# Reading a nanobody interface on a uracil-DNA glycosylase-like protein

The surface this nanobody covers belongs to a bacterial uracil-DNA glycosylase-like domain-containing protein. It comprises a proline-rich loop near the N terminus, a helix with the loop that follows it, and a leucine from another helix. Most of its side chains are nonpolar.

Target sequence: MSDIHSFPPIAGPNARILILGSIPGKASLEAGEYYAHPRNQFWPIIAELLQCGPLVDYPRKIQALLDANIAVWDVMQSCYRPGSLDSAIDKNTVVANDFPGFLAVHPLIHYIFFNGATAEQAFRRLVLPDLARPDIHLQSLPSTSPAHAALSFQQKLDRWGVIASGLKSTEI

Starting nanobody: QLQLVESGGGLVQAGGSLRLSCTASGSSYIMGWFRQGPGKEREFVAVINTGNGSTYYVDSVKGRFTISRDNAKNTLYLQMNSLKSEDTAVYYCAAPSGYVFQFAYWGKGTRVTVSS

The two are predicted to dock like this:
Amino acid sequence: MSDIHSFPPIAGPNARILILGSIPGKASLEAGEYYAHPRNQFWPIIAELLQCGPLVDYPRKIQALLDANIAVWDVMQSCYRPGSLDSAIDKNTVVANDFPGFLAVHPLIHYIFFNGATAEQAFRRLVLPDLARPDIHLQSLPSTSPAHAALSFQQKLDRWGVIASGLKSTEI
Amino acid sequence: QLQLVESGGGLVQAGGSLRLSCTASGSSYIMGWFRQGPGKEREFVAVINTGNGSTYYVDSVKGRFTISRDNAKNTLYLQMNSLKSEDTAVYYCAAPSGYVFQFAYWGKGTRVTVSS
């Protein structure tokens, strides 16, 4: 299947940060779950940062995000991708998700973190020009994809540690 | 599971006002209004985060329509002022399933006709 559609966001009413991937990979699409590939480091990183123990089933993964006021979505609503990797995305076919509406009803989100460069590049090209939220800080993080082999788990975990700042910074 | 029932539609003169109501059988932190005009696709009108009161509107209704919620009555409202003929539509109340921002529950709709 080469016409790819992303999932709805995971979010609670008081979300404080938004983590964005590009669009779901093959394993995630097959499972109907964010970051389902067994070697994707997203969930191990989240579990370590939240100190909530191993997240072994999807309902607990969702609840951990909600309890921590972490929202998760992808930048792309749809695209054509004849392969399984972000490098196979046909950039001329990308349709972005509707971020203005989502962010307007989640006003406590002041940080957006990108899970990898493809997500950041797509957001800056397709979303940022029309976004009326100058208060939101944007920060790129190393991809948790198993295809991103340049950093060890511990190096990625250290970089991802900055999301704690987004969870604390709105304590006024 | 979640049942949504709209009311308050009717015939109104251009420039007039109308208030739509939607009663819900349960809670959702996101609730919204959509509409479908004659020969058109259903379109977004307004949404509210019922937990914190934040709202968002389609550009064509900003400043004229107000979405609100009465938590005690478990009722969503759409106050429509300065009505125009292009506001003629069937108006639907909607809510997502759970915490996903994907509208899954819909009312049957209430008809609004704006005459010139």

The structures here are computed, and the binding verdicts drawn from them are predictions, not measurements. Residues are numbered sequentially along each chain, with no antibody scheme. All substitutions are in the binder, and each variant is built from and compared with the best design so far, called the parent.

## Along the target's two loops

Binder Tyr29 lies against target Gly12 and Pro13 and hydrogen-bonds to His106 and the Ala11 backbone, while binder Val47 grazes target Val105. Is Y29M with V47F an upgrade over the parent?

Prediction: No, it is a large downgrade, with no reliable bound pose. Methionine cannot reproduce tyrosine's hydrogen bonds, which may be the cause, although the bulkier Phe47 could contribute.

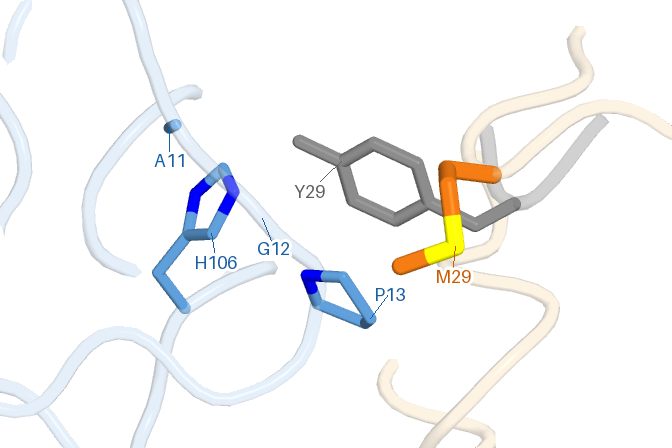
Y29M laid onto the parent's pose, with the old side chain gray, the new one orange, and target Ala11, Gly12, Pro13 and His106 blue. The close-ups each come from a single predicted structure, whose polar contacts are dashed; the text goes by what most predictions agree on, which may be fewer bonds.

Does Y29E, which replaces that same link between target Ala11 and His106, reduce the binder's affinity?

Prediction: Yes, it reduces it sharply, and the binder's placement becomes uncertain. Glutamate probably covers Gly12 and Pro13 poorly, and its charge would be costly to bury.

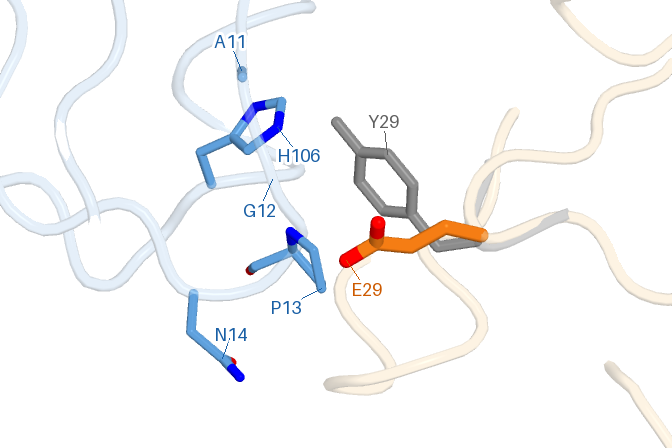
Y29E laid onto the parent's pose, beside target Ala11, Gly12, Pro13 and His106.

Binder Ser54 touches target Val105 and Pro107, and binder Tyr99 touches target Gly12, Pro13 and Leu66. Briefly, what do S54E and Y99P together do to binding?

Prediction: They impair it severely, and no convincing complex forms. Glutamate brings charge to a nonpolar spot, while proline removes a ring and constrains the backbone. Either could be responsible.

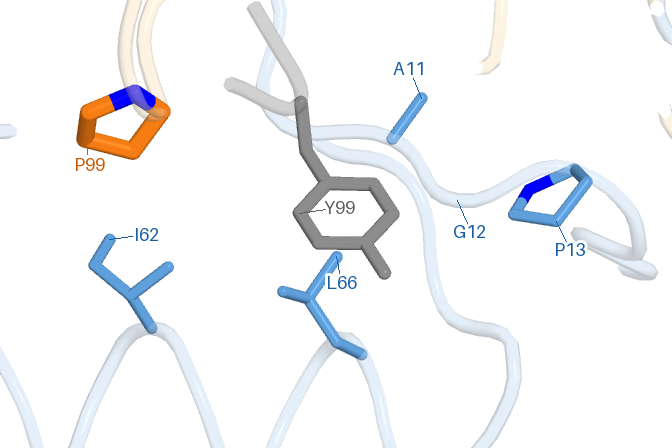
Y99P overlaid on the parent's pose, near target Gly12, Pro13, Ile62 and Leu66.

Is S54A, which removes the hydroxyl from the serine facing target Val105 and Pro107, an upgrade?

Prediction: Yes, and this variant becomes the parent. Ala54 keeps both contacts, and its methyl group plausibly suits these nonpolar neighbors better than a hydroxyl that must shed water. Elsewhere, binder Tyr99 leaves target Pro13 and Leu66 and reaches Ile62.

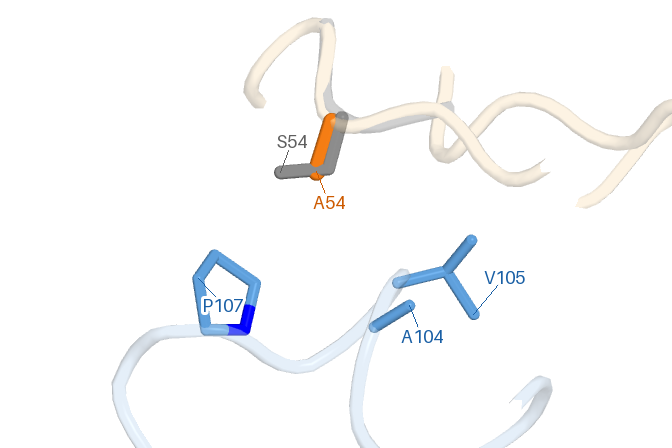
S54A beside target Ala104, Val105 and Pro107.

## The aromatic contacts and the Pro8 edge of the target

Binder Tyr99 now rests on target Ile10 and Ile62. Does Y99T reduce affinity?

Prediction: Yes, greatly, leaving no dependable pose. Threonine retains a hydroxyl but is probably too short to reach the hydrophobic surface that the ring covers.

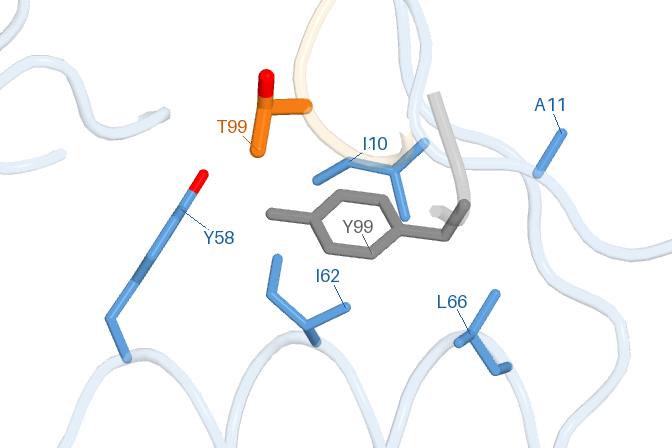
Y99T overlaid on the parent's pose, among target Ile10, Tyr58, Ile62 and Leu66.

Binder Tyr56 covers Pro100, Gly101 and Ala104 on the target helix, and binder Phe101 meets target Pro9, Phe102 and Val105. How does Y56I with F101V affect binding?

Prediction: It impairs it heavily, and the binder cannot be placed with confidence. Both replacements are hydrophobic, so lost reach and shape seem the likelier problem, though their effects cannot be separated.

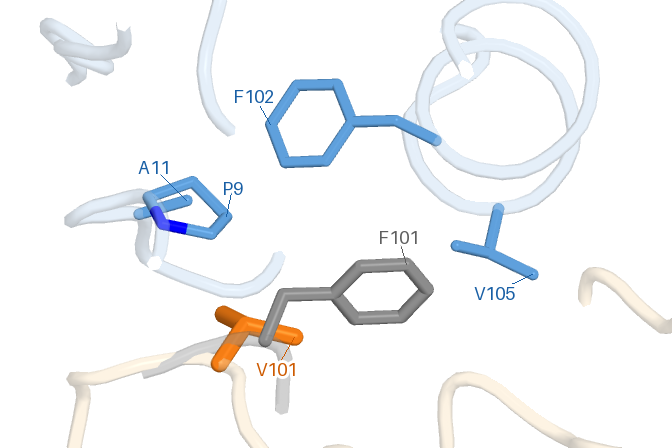
F101V with target Pro9, Ala11, Phe102 and Val105.

Binder Tyr29 still bridges target Ala11 and His106, and binder Asn52 hydrogen-bonds to the backbone of target Pro13. Is Y29T with N52D an upgrade?

Prediction: No, it is a steep downgrade with no trustworthy pose. Threonine is unlikely to span the bridge, and aspartate lacks the amide that can donate a hydrogen bond to a backbone carbonyl. Both losses may matter.

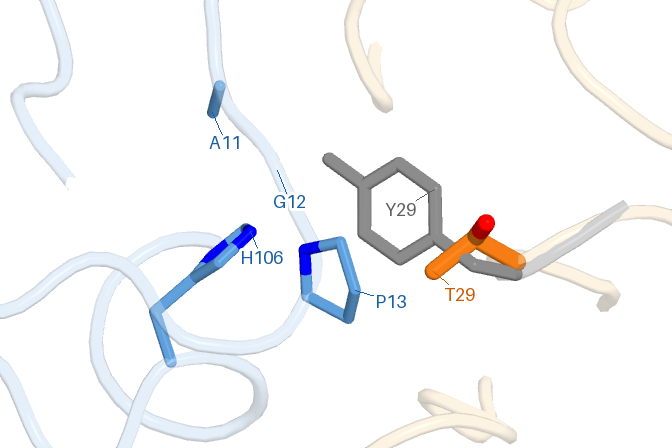
Y29T laid onto the parent's pose, next to target Ala11, Gly12, Pro13 and His106.

Does F101L, replacing the ring that contacts target Pro9, Phe102 and Val105, reduce affinity?

Prediction: No, it raises it substantially, and the substitution is carried forward. Of those partners Leu101 keeps only Pro9, but it adds a backbone-to-backbone hydrogen bond with that residue. Binder Tyr99 also trades target Ile62 for Ala11, Gly12 and Leu66. The smaller side chain may let the binder's loop settle closer to the target's backbone.

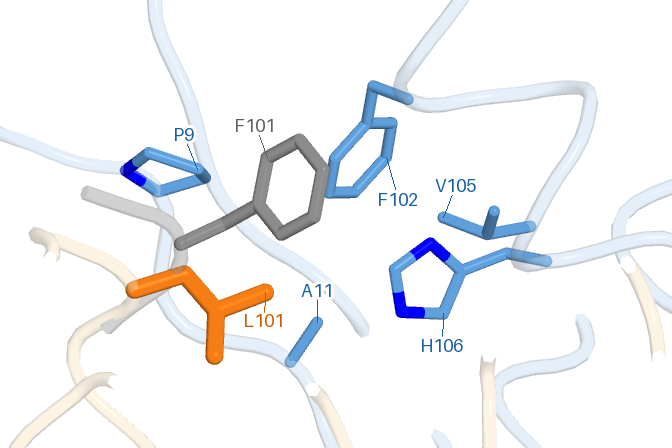
F101L among target Pro9, Ala11, Phe102, Val105 and His106.

Binder Gln102 leans on target Pro8. What does Q102Y do to binding?

Prediction: It has essentially no effect, so the parent keeps glutamine. Tyr102 touches the same proline and finds no new partner, suggesting that a ring has little to add here.

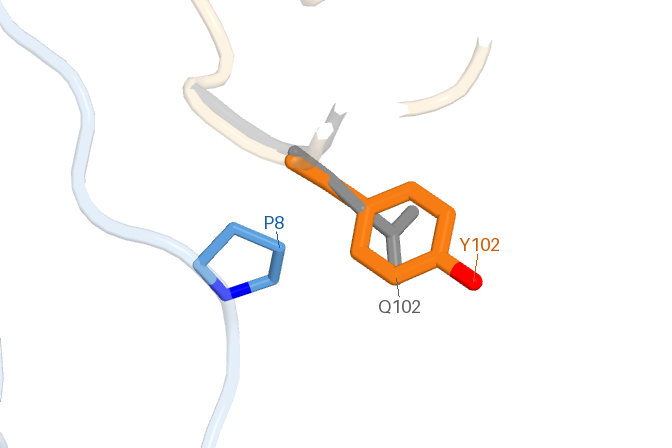
Q102Y beside target Pro8.

## Between target Pro9 and the helix

Binder Leu101 holds target Pro9 through both packing and a backbone hydrogen bond. Is L101W an upgrade?

Prediction: No, it is a major downgrade. Trp101 reaches target Pro9, Trp73, Gly101, Phe102 and Val105, yet the backbone bond disappears. Binder Tyr99 gains target Ile10 but loses its own backbone bond to Ala11 and its contact with Ala11 and Gly12. The large indole appears to prop the two backbones apart, at a cost that broader contact does not repay.

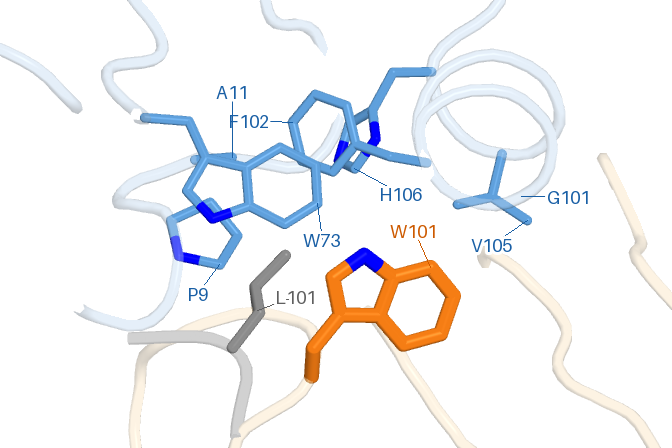
L101W among target Pro9, Trp73, Gly101, Phe102 and Val105.

Binder Thr55 only brushes target Ala104 and Val105, while Leu101 sits against target Pro9. Does T55I with L101V reduce affinity?

Prediction: Yes, it reduces it. Ile55 skims Val105, and Val101 preserves both the packing and the backbone bond with Pro9, so the contacts do not explain the decline. Valine may fill the space less well than leucine, but T55I could equally be the cause.

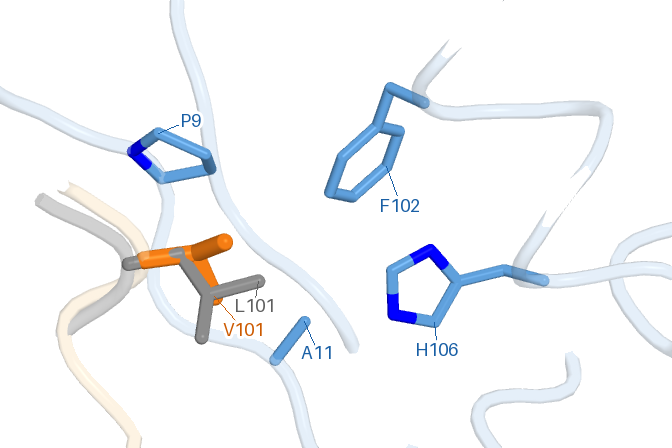
L101V with target Pro9, Ala11, Phe102 and His106.

Binder Tyr29 covers target Ala11 through Pro13 and bonds to His106, and binder Tyr56 lies over target Pro100, Gly101 and Ala104. What happens to binding with Y29E and Y56H?

Prediction: It is strongly impaired, and no clear pose emerges. Y29E alone has that effect in an earlier parent, so this variant says little about histidine at position 56.

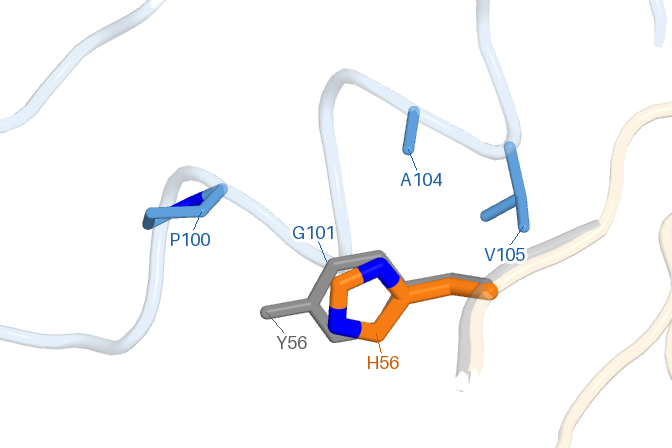
Y56H overlaid on the parent's pose, against target Pro100, Gly101, Ala104 and Val105.

## The target's Val105 and Pro107 patch

Binder Ala54 sets its methyl group against target Val105 and Pro107. Is A54F an upgrade?

Prediction: No, it is a large downgrade. Phe54 touches Pro107 but not Val105, and binder Asn49 loses its hydrogen bond to the target's Pro13 backbone. The ring seems too big to fit without disturbing its neighbors.

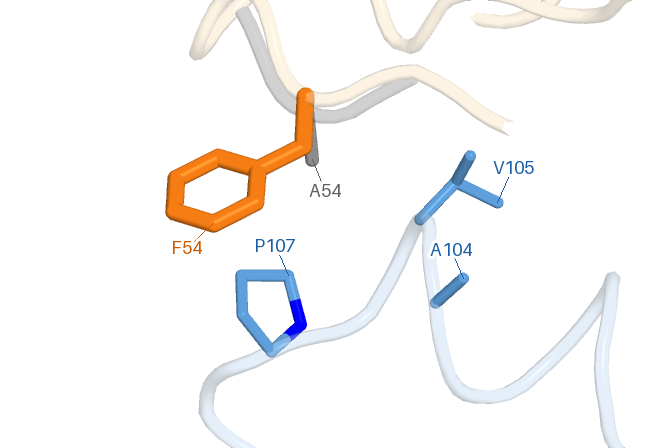
A54F next to target Ala104, Val105 and Pro107.

Does A54I, at the same contact with target Val105 and Pro107, reduce affinity?

Prediction: Yes, by a wide margin, and the bound arrangement is no longer credible. Taken with the serine, alanine and phenylalanine results, this suggests that a nonpolar side chain helps here only if it is small.

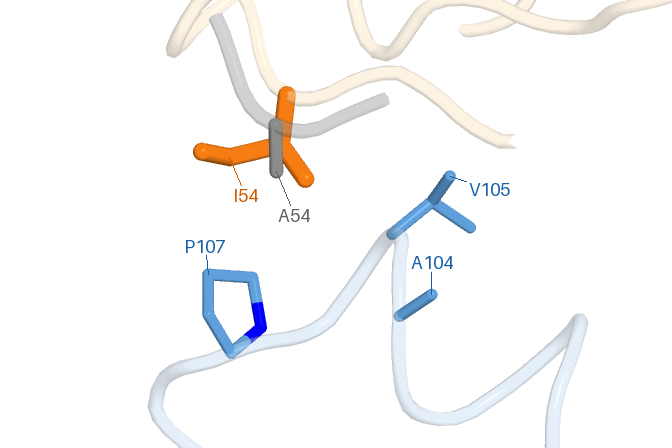
A54I facing target Ala104, Val105 and Pro107.

## The binder loops around target Ala11

Binder Tyr29 hydrogen-bonds to target Ala11 and His106, and the Leu101 backbone pairs with target Pro9. In brief, what is the effect of Y29F with L101F on binding?

Prediction: It impairs it greatly, leaving the pose unresolved. Phe29 lacks the hydroxyl that presumably makes tyrosine's bonds, but L101F also undoes an earlier gain, so the hydroxyl's contribution is not isolated.

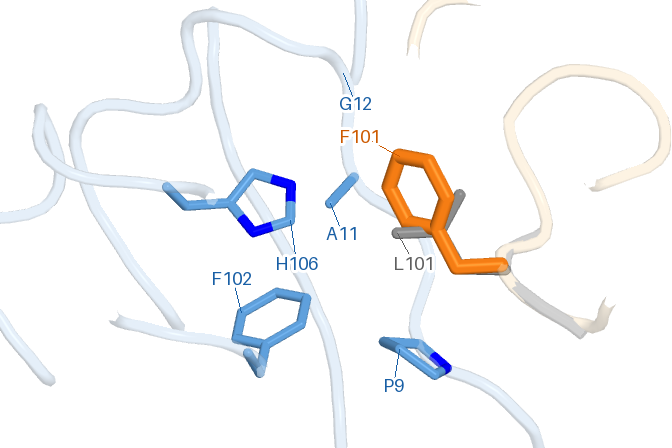
L101F near target Pro9, Ala11, Gly12, Phe102 and His106.

Binder Pro96 and Ser97 make no lasting contact with the target. Is P96I with S97E an upgrade?

Prediction: Yes, it is an upgrade, and both substitutions are kept. Neither new residue steadily touches the target, but binder Leu101 now also contacts target Ala11 and Phe102. The pair may reshape the loop so that leucine seats more fully, though neither substitution can be credited alone.

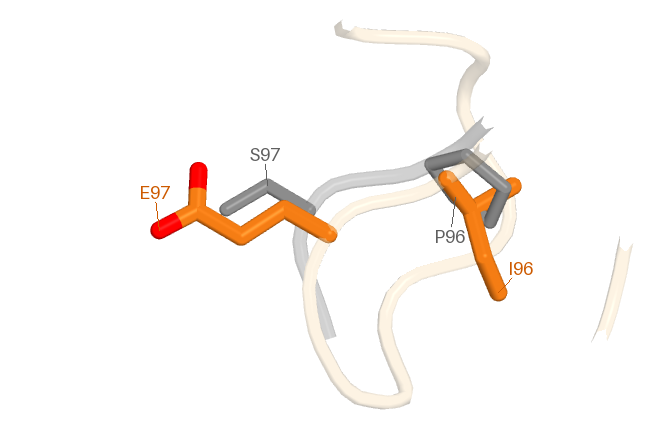
P96I and S97E, with no target residue close enough to be drawn.

## The whole interface

The best design overall carries S54A, P96I, S97E and F101L. It is predicted to bind far better than the starting nanobody, and its interface is modelled with confidence.

Final nanobody: QLQLVESGGGLVQAGGSLRLSCTASGSSYIMGWFRQGPGKEREFVAVINTGNGATYYVDSVKGRFTISRDNAKNTLYLQMNSLKSEDTAVYYCAAIEGYVLQFAYWGKGTRVTVSS

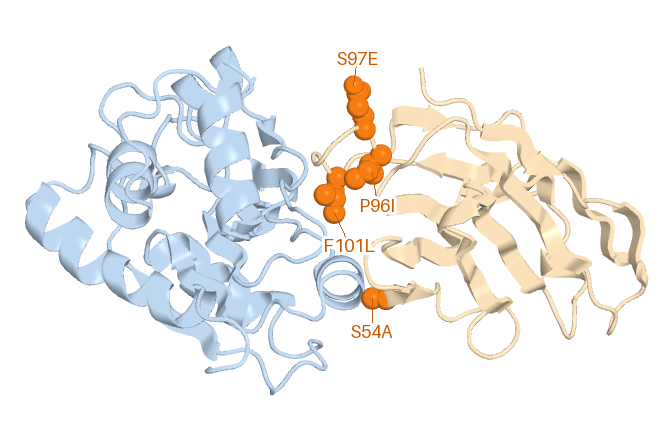
The final complex, with the target pale blue, the binder pale orange, and side chains that differ from the start as orange spheres.

The predictions favor a binder that hydrogen-bonds to the backbone of the target's proline-rich loop while covering the nonpolar surface nearby. Binder Leu101 bonds to target Pro9, binder Tyr29 and Tyr99 to target Ala11, and binder Asn49 and Asn52 to target Pro13. Binder Ile30, Asn49 and Ala54 gather around target Val105, and binder Tyr56 covers the helix.

They favor tyrosine at binder positions 29 and 99, a small nonpolar residue at 54, and the medium-sized leucine at 101, with Ile96 and Glu97 together in the same loop. Keeping Asn52 and Tyr56 is prudent, although neither is changed alone, and position 102 accepts glutamine or tyrosine. They disfavor shortening or charging the tyrosine at 29, shortening the one at 99, and adding bulk at 54 or 101, where a large ring can cost hydrogen bonds to the target's backbone.